Start with an arginine near the beginning of the target chain. It sits in a helix, and residues from both chains of our antibody gather around it. The target is a class I adenylate-forming enzyme family protein from Bacillaceae, possibly a single domain of it, and the binder is an antibody Fv. Every structure and binding effect here is computed, and however reasonable it looks, none has been measured.

Target sequence: MDRKKDMINRGGEKVYSVEVENVIYTHPKVLEVAVVGIPDEIFGEMVKAFIVTKENIVLEKDEIIEFTSKQLASYKVPKEIEFVSELPRNPGGKALKNRLKNA

Starting antibody: VH: QVQLQQSGTELVMPGASVKMSCKASGYTFTKYLMHWVKQRPGQGLEWIGSIYPKDGGTSHNEKFKGKATLTVDESSSTAYMQLSSLTSEDSAVYFCSRSLGYYGAFDYWGQGTSVTVSS VL: DIVLTQSPAILSVSPGERVSFSCRASQNIFLSLHWYQQRTNESPRLIIKYALQLVSGIPSRFSGSGSGTDFTLSINSVESEDIADYYCQQSLDSPFTFGGGTKLELK

Numbering runs sequentially along each chain. H: and L: mark the antibody's heavy and light chains, and residues without a prefix belong to the target.

Our arginine is R3. It meets H:Y103 and the CDR-L3 loop, while CDR-L1 lies against K4, Y16, V18, E19, N22 and V23. CDR-L2 covers Y25 and T26. The heavy chain reaches the strand residues L31 and E32 and the loop from R89 to K94. A script chooses the substitutions, and each design is built on the best one so far, which we call the baseline.

## Design 1: H:Y103V

With H:Y103V, in CDR-H3, the antibody is predicted to bind far worse. The tyrosine rests against both R3 and K94, whereas valine reaches only R3. Elsewhere, L:L92 picks up K4 and L:L52 leaves T26. An aromatic ring offers a broad face to long, positively charged side chains, and a short branched residue probably cannot span these two. We keep the starting baseline.

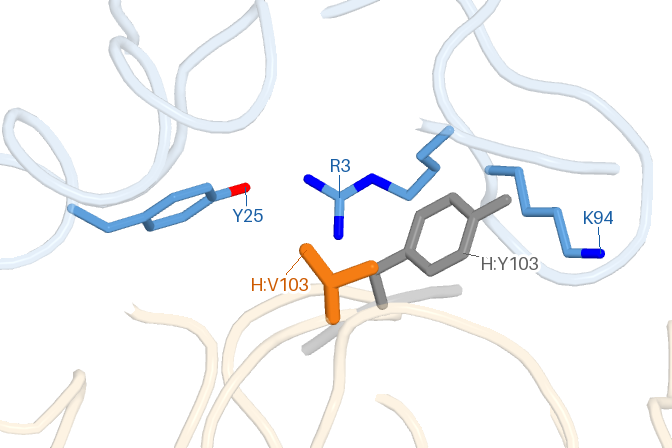
H:Y103V near R3, Y25 and K94, with the old side chain in gray, the new one in orange and target residues in blue. In every panel, a dashed line is a polar contact in that particular model; the discussion ignores those that don't recur across predictions.

## Design 2: L:F30L + L:L92G

The pair L:F30L + L:L92G is also predicted to bind far worse. In the baseline, the ring of L:F30 in CDR-L1 nestles among K4, Y16, V18 and E19. L:L92, in CDR-L3, lies against R3 and V18 and hydrogen-bonds to R3 through its backbone.

The variant has no reliable modelled position on the target, so we cannot read its new contacts. Both substitutions remove nonpolar surface around V18, a plausible cost, but we cannot divide the blame. Neither is kept.

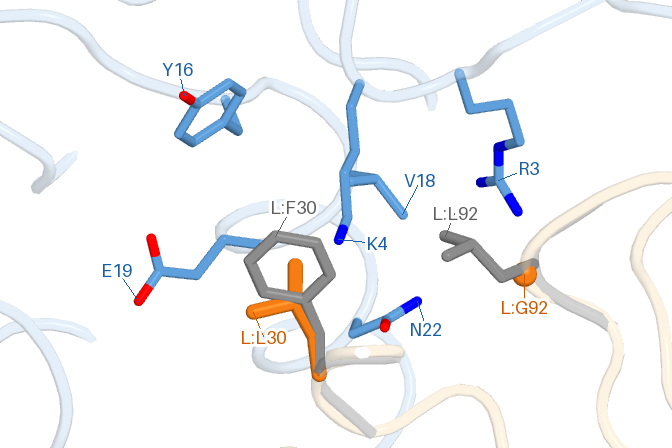
L:F30L + L:L92G laid onto the baseline pose, beside R3, K4, Y16, V18, E19 and N22.

## Design 3: L:F30R + L:D93Q

Next comes L:F30R + L:D93Q, predicted to bind far worse than the baseline. L:D93 hydrogen-bonds to the backbone of R3 but sits near another negative charge, D2, so a neutral glutamine looks sensible on paper. Arginine at L:30 might pair with E19, though it would also bring positive charge toward K4 and replace the ring against Y16 and V18.

No convincing pose emerges to show any of this. We drop the pair without learning what glutamine would do alone.

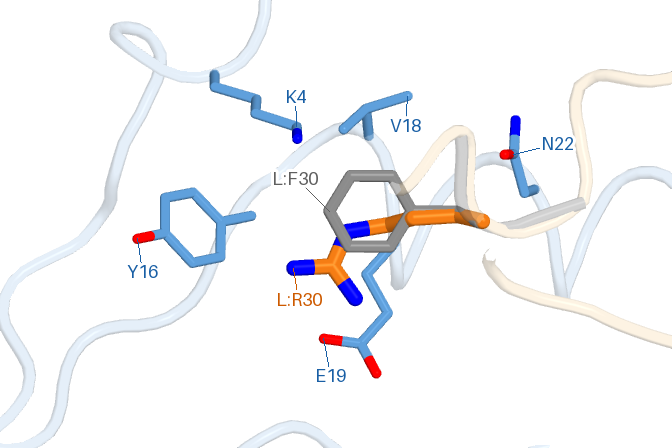
L:F30R laid onto the baseline pose, with K4, Y16, V18, E19 and N22.

## Design 4: H:G57L + H:L100W

For H:G57L + H:L100W, the prediction is much worse binding. H:G57, in CDR-H2, only grazes P91 and G92, while H:L100, in CDR-H3, sits against L31 and E32. Both substitutions add bulk, and the glycine's replacement also restricts the backbone. Crowding is a reasonable guess, but the variant's placement is too uncertain to tell us where. The baseline stands.

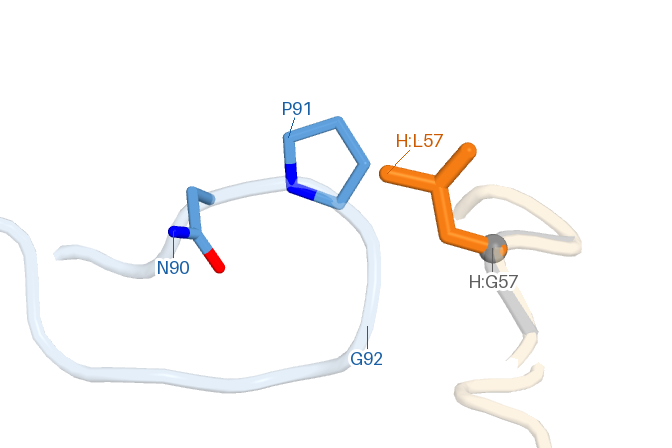
H:G57L laid onto the baseline pose, next to N90, P91 and G92.

## Design 5: L:L92E

On its own, L:L92E is predicted to bind far worse. You might expect glutamate to welcome nearby R3, but the leucine it replaces also covers nonpolar V18, and the complex can no longer be modelled with confidence. The likely lesson is that this spot needs a hydrophobic side chain more than a complementary charge. That would fit the glycine in design 2 as well. Leucine stays.

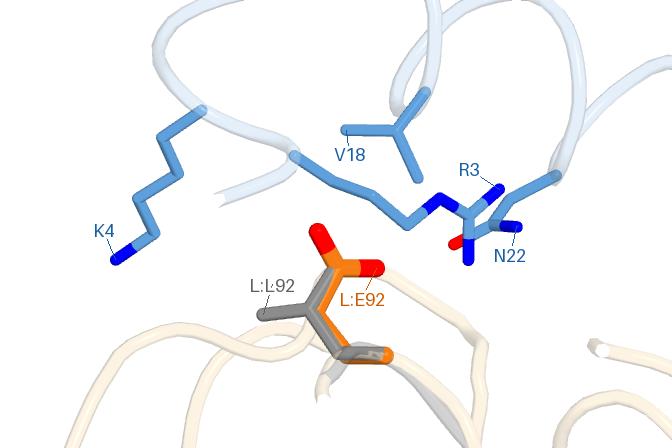
L:L92E laid onto the baseline pose, among R3, K4, V18 and N22.

## Design 6: H:G104N + L:S91N

The design carrying H:G104N + L:S91N is predicted to bind better. H:G104, in CDR-H3, has no consistent contact with the target, and asparagine there adds a hydrogen bond to the backbone of L31. In CDR-L3, L:N91 preserves the bond that the serine's backbone makes to R3.

A small amide suits an exposed piece of target backbone, so the new bond is an attractive explanation. Still, neither substitution is tested alone, and the credit belongs to the pair. Both go into the new baseline.

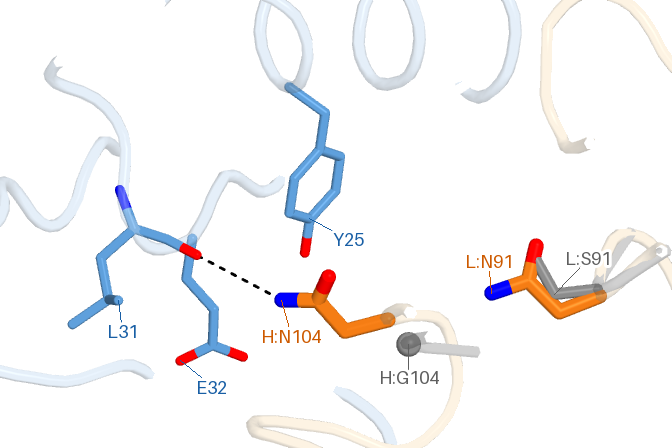
H:G104N + L:S91N, with target residues Y25, L31 and E32 drawn.

## Design 7: L:Y50S

L:Y50S, in CDR-L2, is predicted to bind worse. The tyrosine lies against N22 and Y25. Serine keeps contact with Y25 and hydrogen-bonds to the backbone of N22, and H:N104, H:A105 and L:K49 all gain contacts with Y25. An unfavorable approach between L:K49 and K54 also disappears.

However, L:N28 and L:N91 lose their backbone hydrogen bonds to K4 and R3. Removing the ring seems to let the antibody settle toward Y25 at the expense of its hold around R3. We retain the tyrosine.

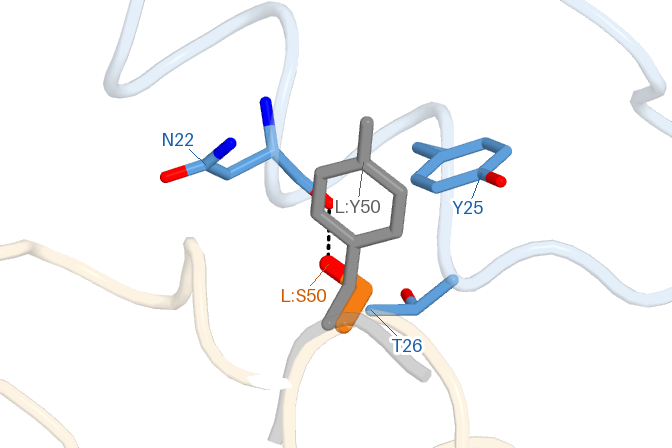
L:Y50S beside N22, Y25 and T26.

## Design 8: H:Y52E + L:L31H

Combine H:Y52E + L:L31H, and the antibody is predicted to bind much worse. H:Y52, in CDR-H2, lies across R89, G92 and G93. L:L31, in CDR-L1, touches N22 and V23 and bonds to N22 through its backbone.

Glycines leave the target's backbone open to a flat ring, which glutamate cannot imitate even if it attracts R89. Histidine, meanwhile, puts a polar group beside V23. Either could matter, and there is no dependable pose to help us choose. Both are discarded.

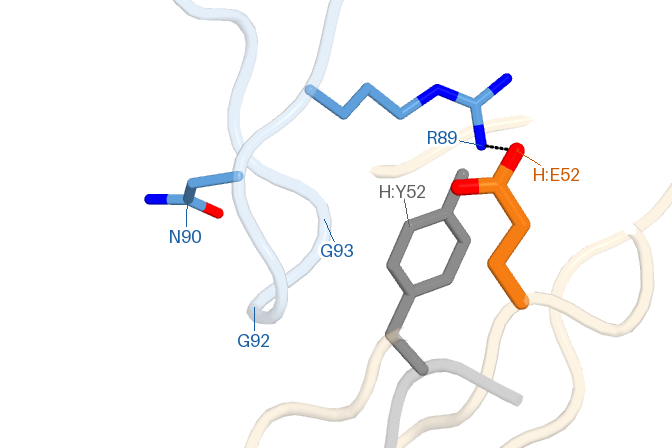
H:Y52E near R89, N90, G92 and G93.

## Design 9: H:Y103L

H:Y103L is predicted to bind far worse than the baseline. Leucine keeps R3 and finds Y25, but like valine it gives up K94. Next door, H:Y102 gains contact with G93 and a hydrogen bond to the backbone of G92, while H:L33 loses G93. These rearrangements apparently cannot replace a ring between R3 and K94, and the baseline is unchanged.

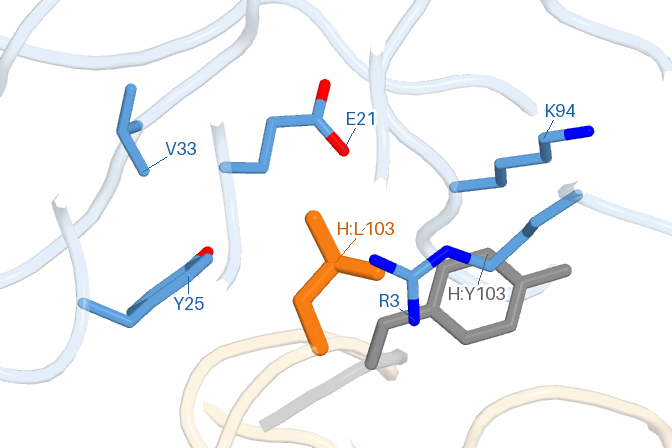
H:Y103L with R3, E21, Y25, V33 and K94.

## Design 10: L:L31A

Trimming a side chain with L:L31A gives a design predicted to bind worse. Alanine preserves both the backbone hydrogen bond and the contact with N22, but it falls short of V23. L:K49 again moves out of range of K54, which should if anything help. The loss therefore points to the hydrophobic contact between leucine and V23, and we keep the leucine.

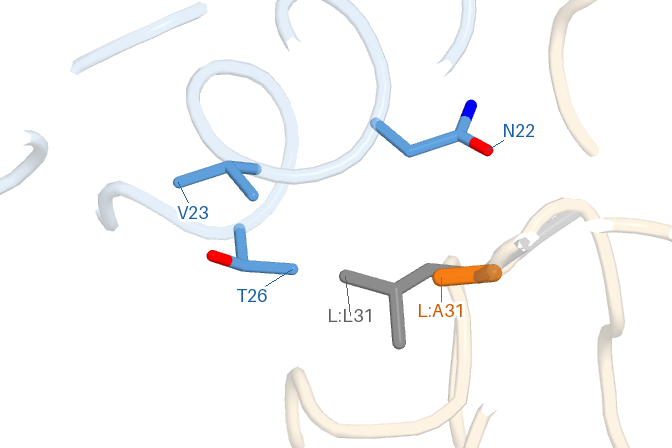
L:L31A beside N22, V23 and T26.

## Design 11: L:L52I + L:L54S

With L:L52I + L:L54S, both in and around CDR-L2, the antibody is predicted to bind about as well as before. Isoleucine rests on T26 just as leucine does, and neither residue at L:54 holds a lasting contact with the target. This edge seems to tolerate a conservative swap and a change away from the contact surface. With no gain, the baseline stays.

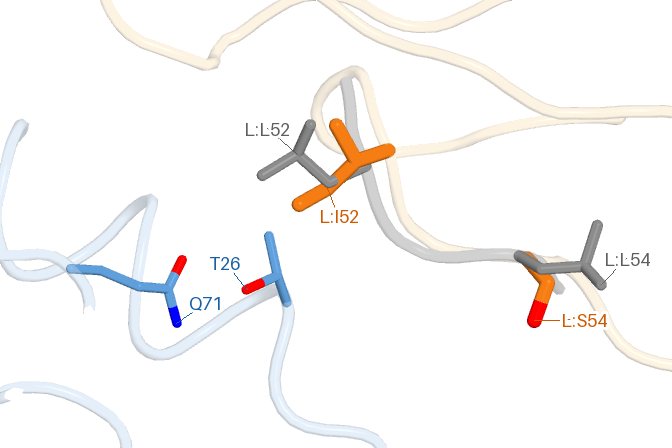
L:L52I + L:L54S, shown with T26 and Q71.

## Design 12: H:Y52W + L:S32I

H:Y52W + L:S32I is predicted to bind far worse. L:S32, in CDR-L1, hydrogen-bonds to N22 through both its backbone and its hydroxyl, and isoleucine has no hydroxyl to offer. Tryptophan keeps H:52 aromatic but may be too large for the tyrosine's place against R89, G92 and G93. The variant cannot be placed reliably, so both explanations remain open. Neither substitution goes forward.

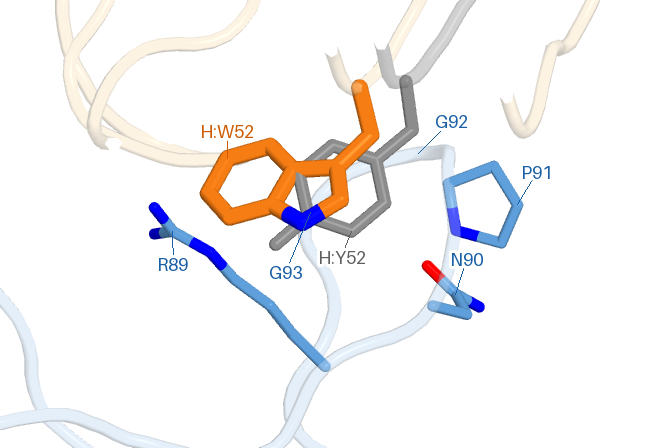
H:Y52W against R89, N90, P91, G92 and G93.

## Design 13: H:Y103M

The substitution H:Y103M leads to a prediction of far worse binding. Methionine touches R3, E21 and Y25, but not K94. As with leucine, H:Y102 gains G93 and a bond to the backbone of G92, and H:L33 loses G93.

Valine, leucine and methionine differ in length and flexibility, yet all lose K94. That suggests the tyrosine's shape and reach matter more than general hydrophobicity, and it stays in the baseline.

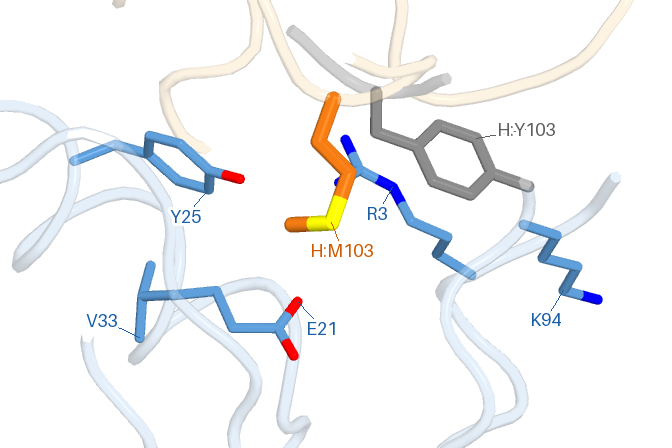
H:Y103M with R3, E21, Y25, V33 and K94.

## Design 14: H:L33S

H:L33S, in CDR-H1, is predicted to bind better. Leucine presses on G93, whereas serine only brushes G92 and G93, and across the interface L:L92 loses its side-chain contact with R3. These losses do not explain the gain. Perhaps the smaller residue leaves more room for the target's glycine loop to settle against the heavy chain. We carry the serine into the baseline.

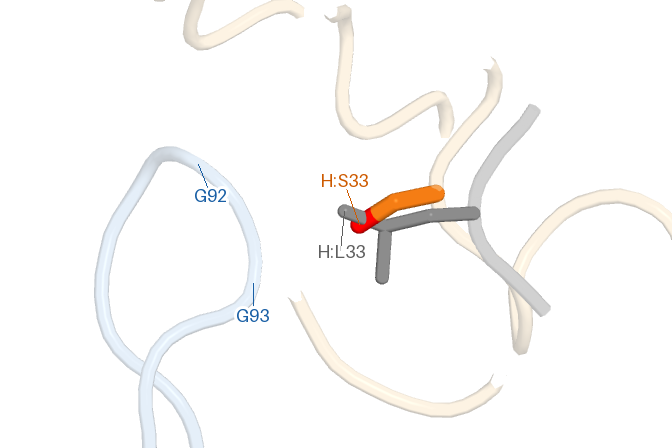
H:L33S next to G92 and G93.

## Design 15: H:L100Q + H:Y102G

With H:L100Q + H:Y102G, both in CDR-H3, the design is predicted to bind far worse. Glutamine keeps the leucine's contacts with L31 and E32 and adds a hydrogen bond to E32. In the current baseline, H:Y102 lies on K94 and shares a backbone-to-backbone hydrogen bond with G93. Glycine loses both and merely skims G92 and G93.

Farther away, L:L52 leaves T26 and L:L92 loses its backbone bond to R3. Removing the ring and loosening the loop looks like the larger cost, although the pair cannot prove it. We keep neither.

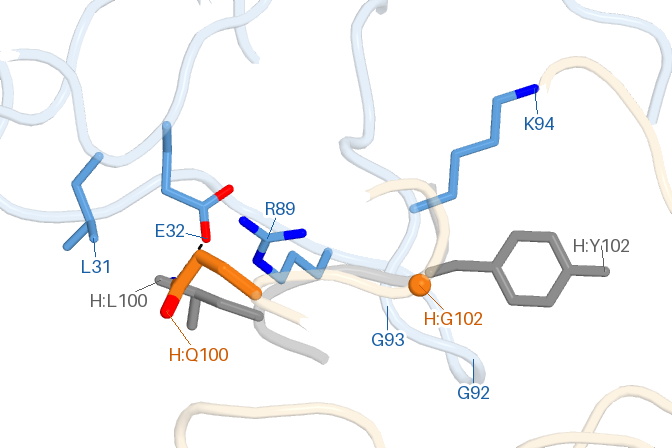
H:L100Q + H:Y102G with L31, E32, R89, G92, G93 and K94.

## What the target wants

The best antibody is design 14, which carries H:L33S + H:G104N + L:S91N and is predicted to bind far better than the starting one.

Final antibody: VH: QVQLQQSGTELVMPGASVKMSCKASGYTFTKYSMHWVKQRPGQGLEWIGSIYPKDGGTSHNEKFKGKATLTVDESSSTAYMQLSSLTSEDSAVYFCSRSLGYYNAFDYWGQGTSVTVSS VL: DIVLTQSPAILSVSPGERVSFSCRASQNIFLSLHWYQQRTNESPRLIIKYALQLVSGIPSRFSGSGSGTDFTLSINSVESEDIADYYCQQNLDSPFTFGGGTKLELK

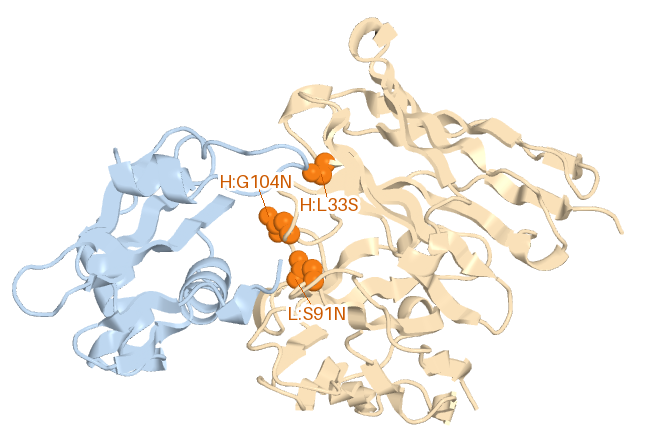
The whole final complex, with the target in pale blue, the binder in pale orange and side chains that differ from the start as orange spheres.

Its interface is modelled with confidence and includes hydrogen bonds from L:Q27 to K4 and from L:Q53 to the backbone of the target's H27. The bond from H:N104 to L31 is not among its main contacts, so that explanation remains tentative.

The predictions most clearly favor tyrosine at H:103 spanning R3 and K94, tyrosine at L:50 against N22 and Y25, and leucines at L:31 and L:92 covering V23 and V18. They also support keeping the rings at L:30, H:52 and H:102, the leucine at H:100 and the hydroxyl at L:32, though these positions change only in pairs. They favor a small serine at H:33 beside the glycine loop, and asparagines together at H:104 and L:91.

By the same predictions, avoid trading those rings for smaller or aliphatic residues, putting charge against V18, or crowding the heavy-chain side with bulk. An extra local hydrogen bond is not expected to pay for lost packing or for disturbing the backbone bonds around R3 and K4.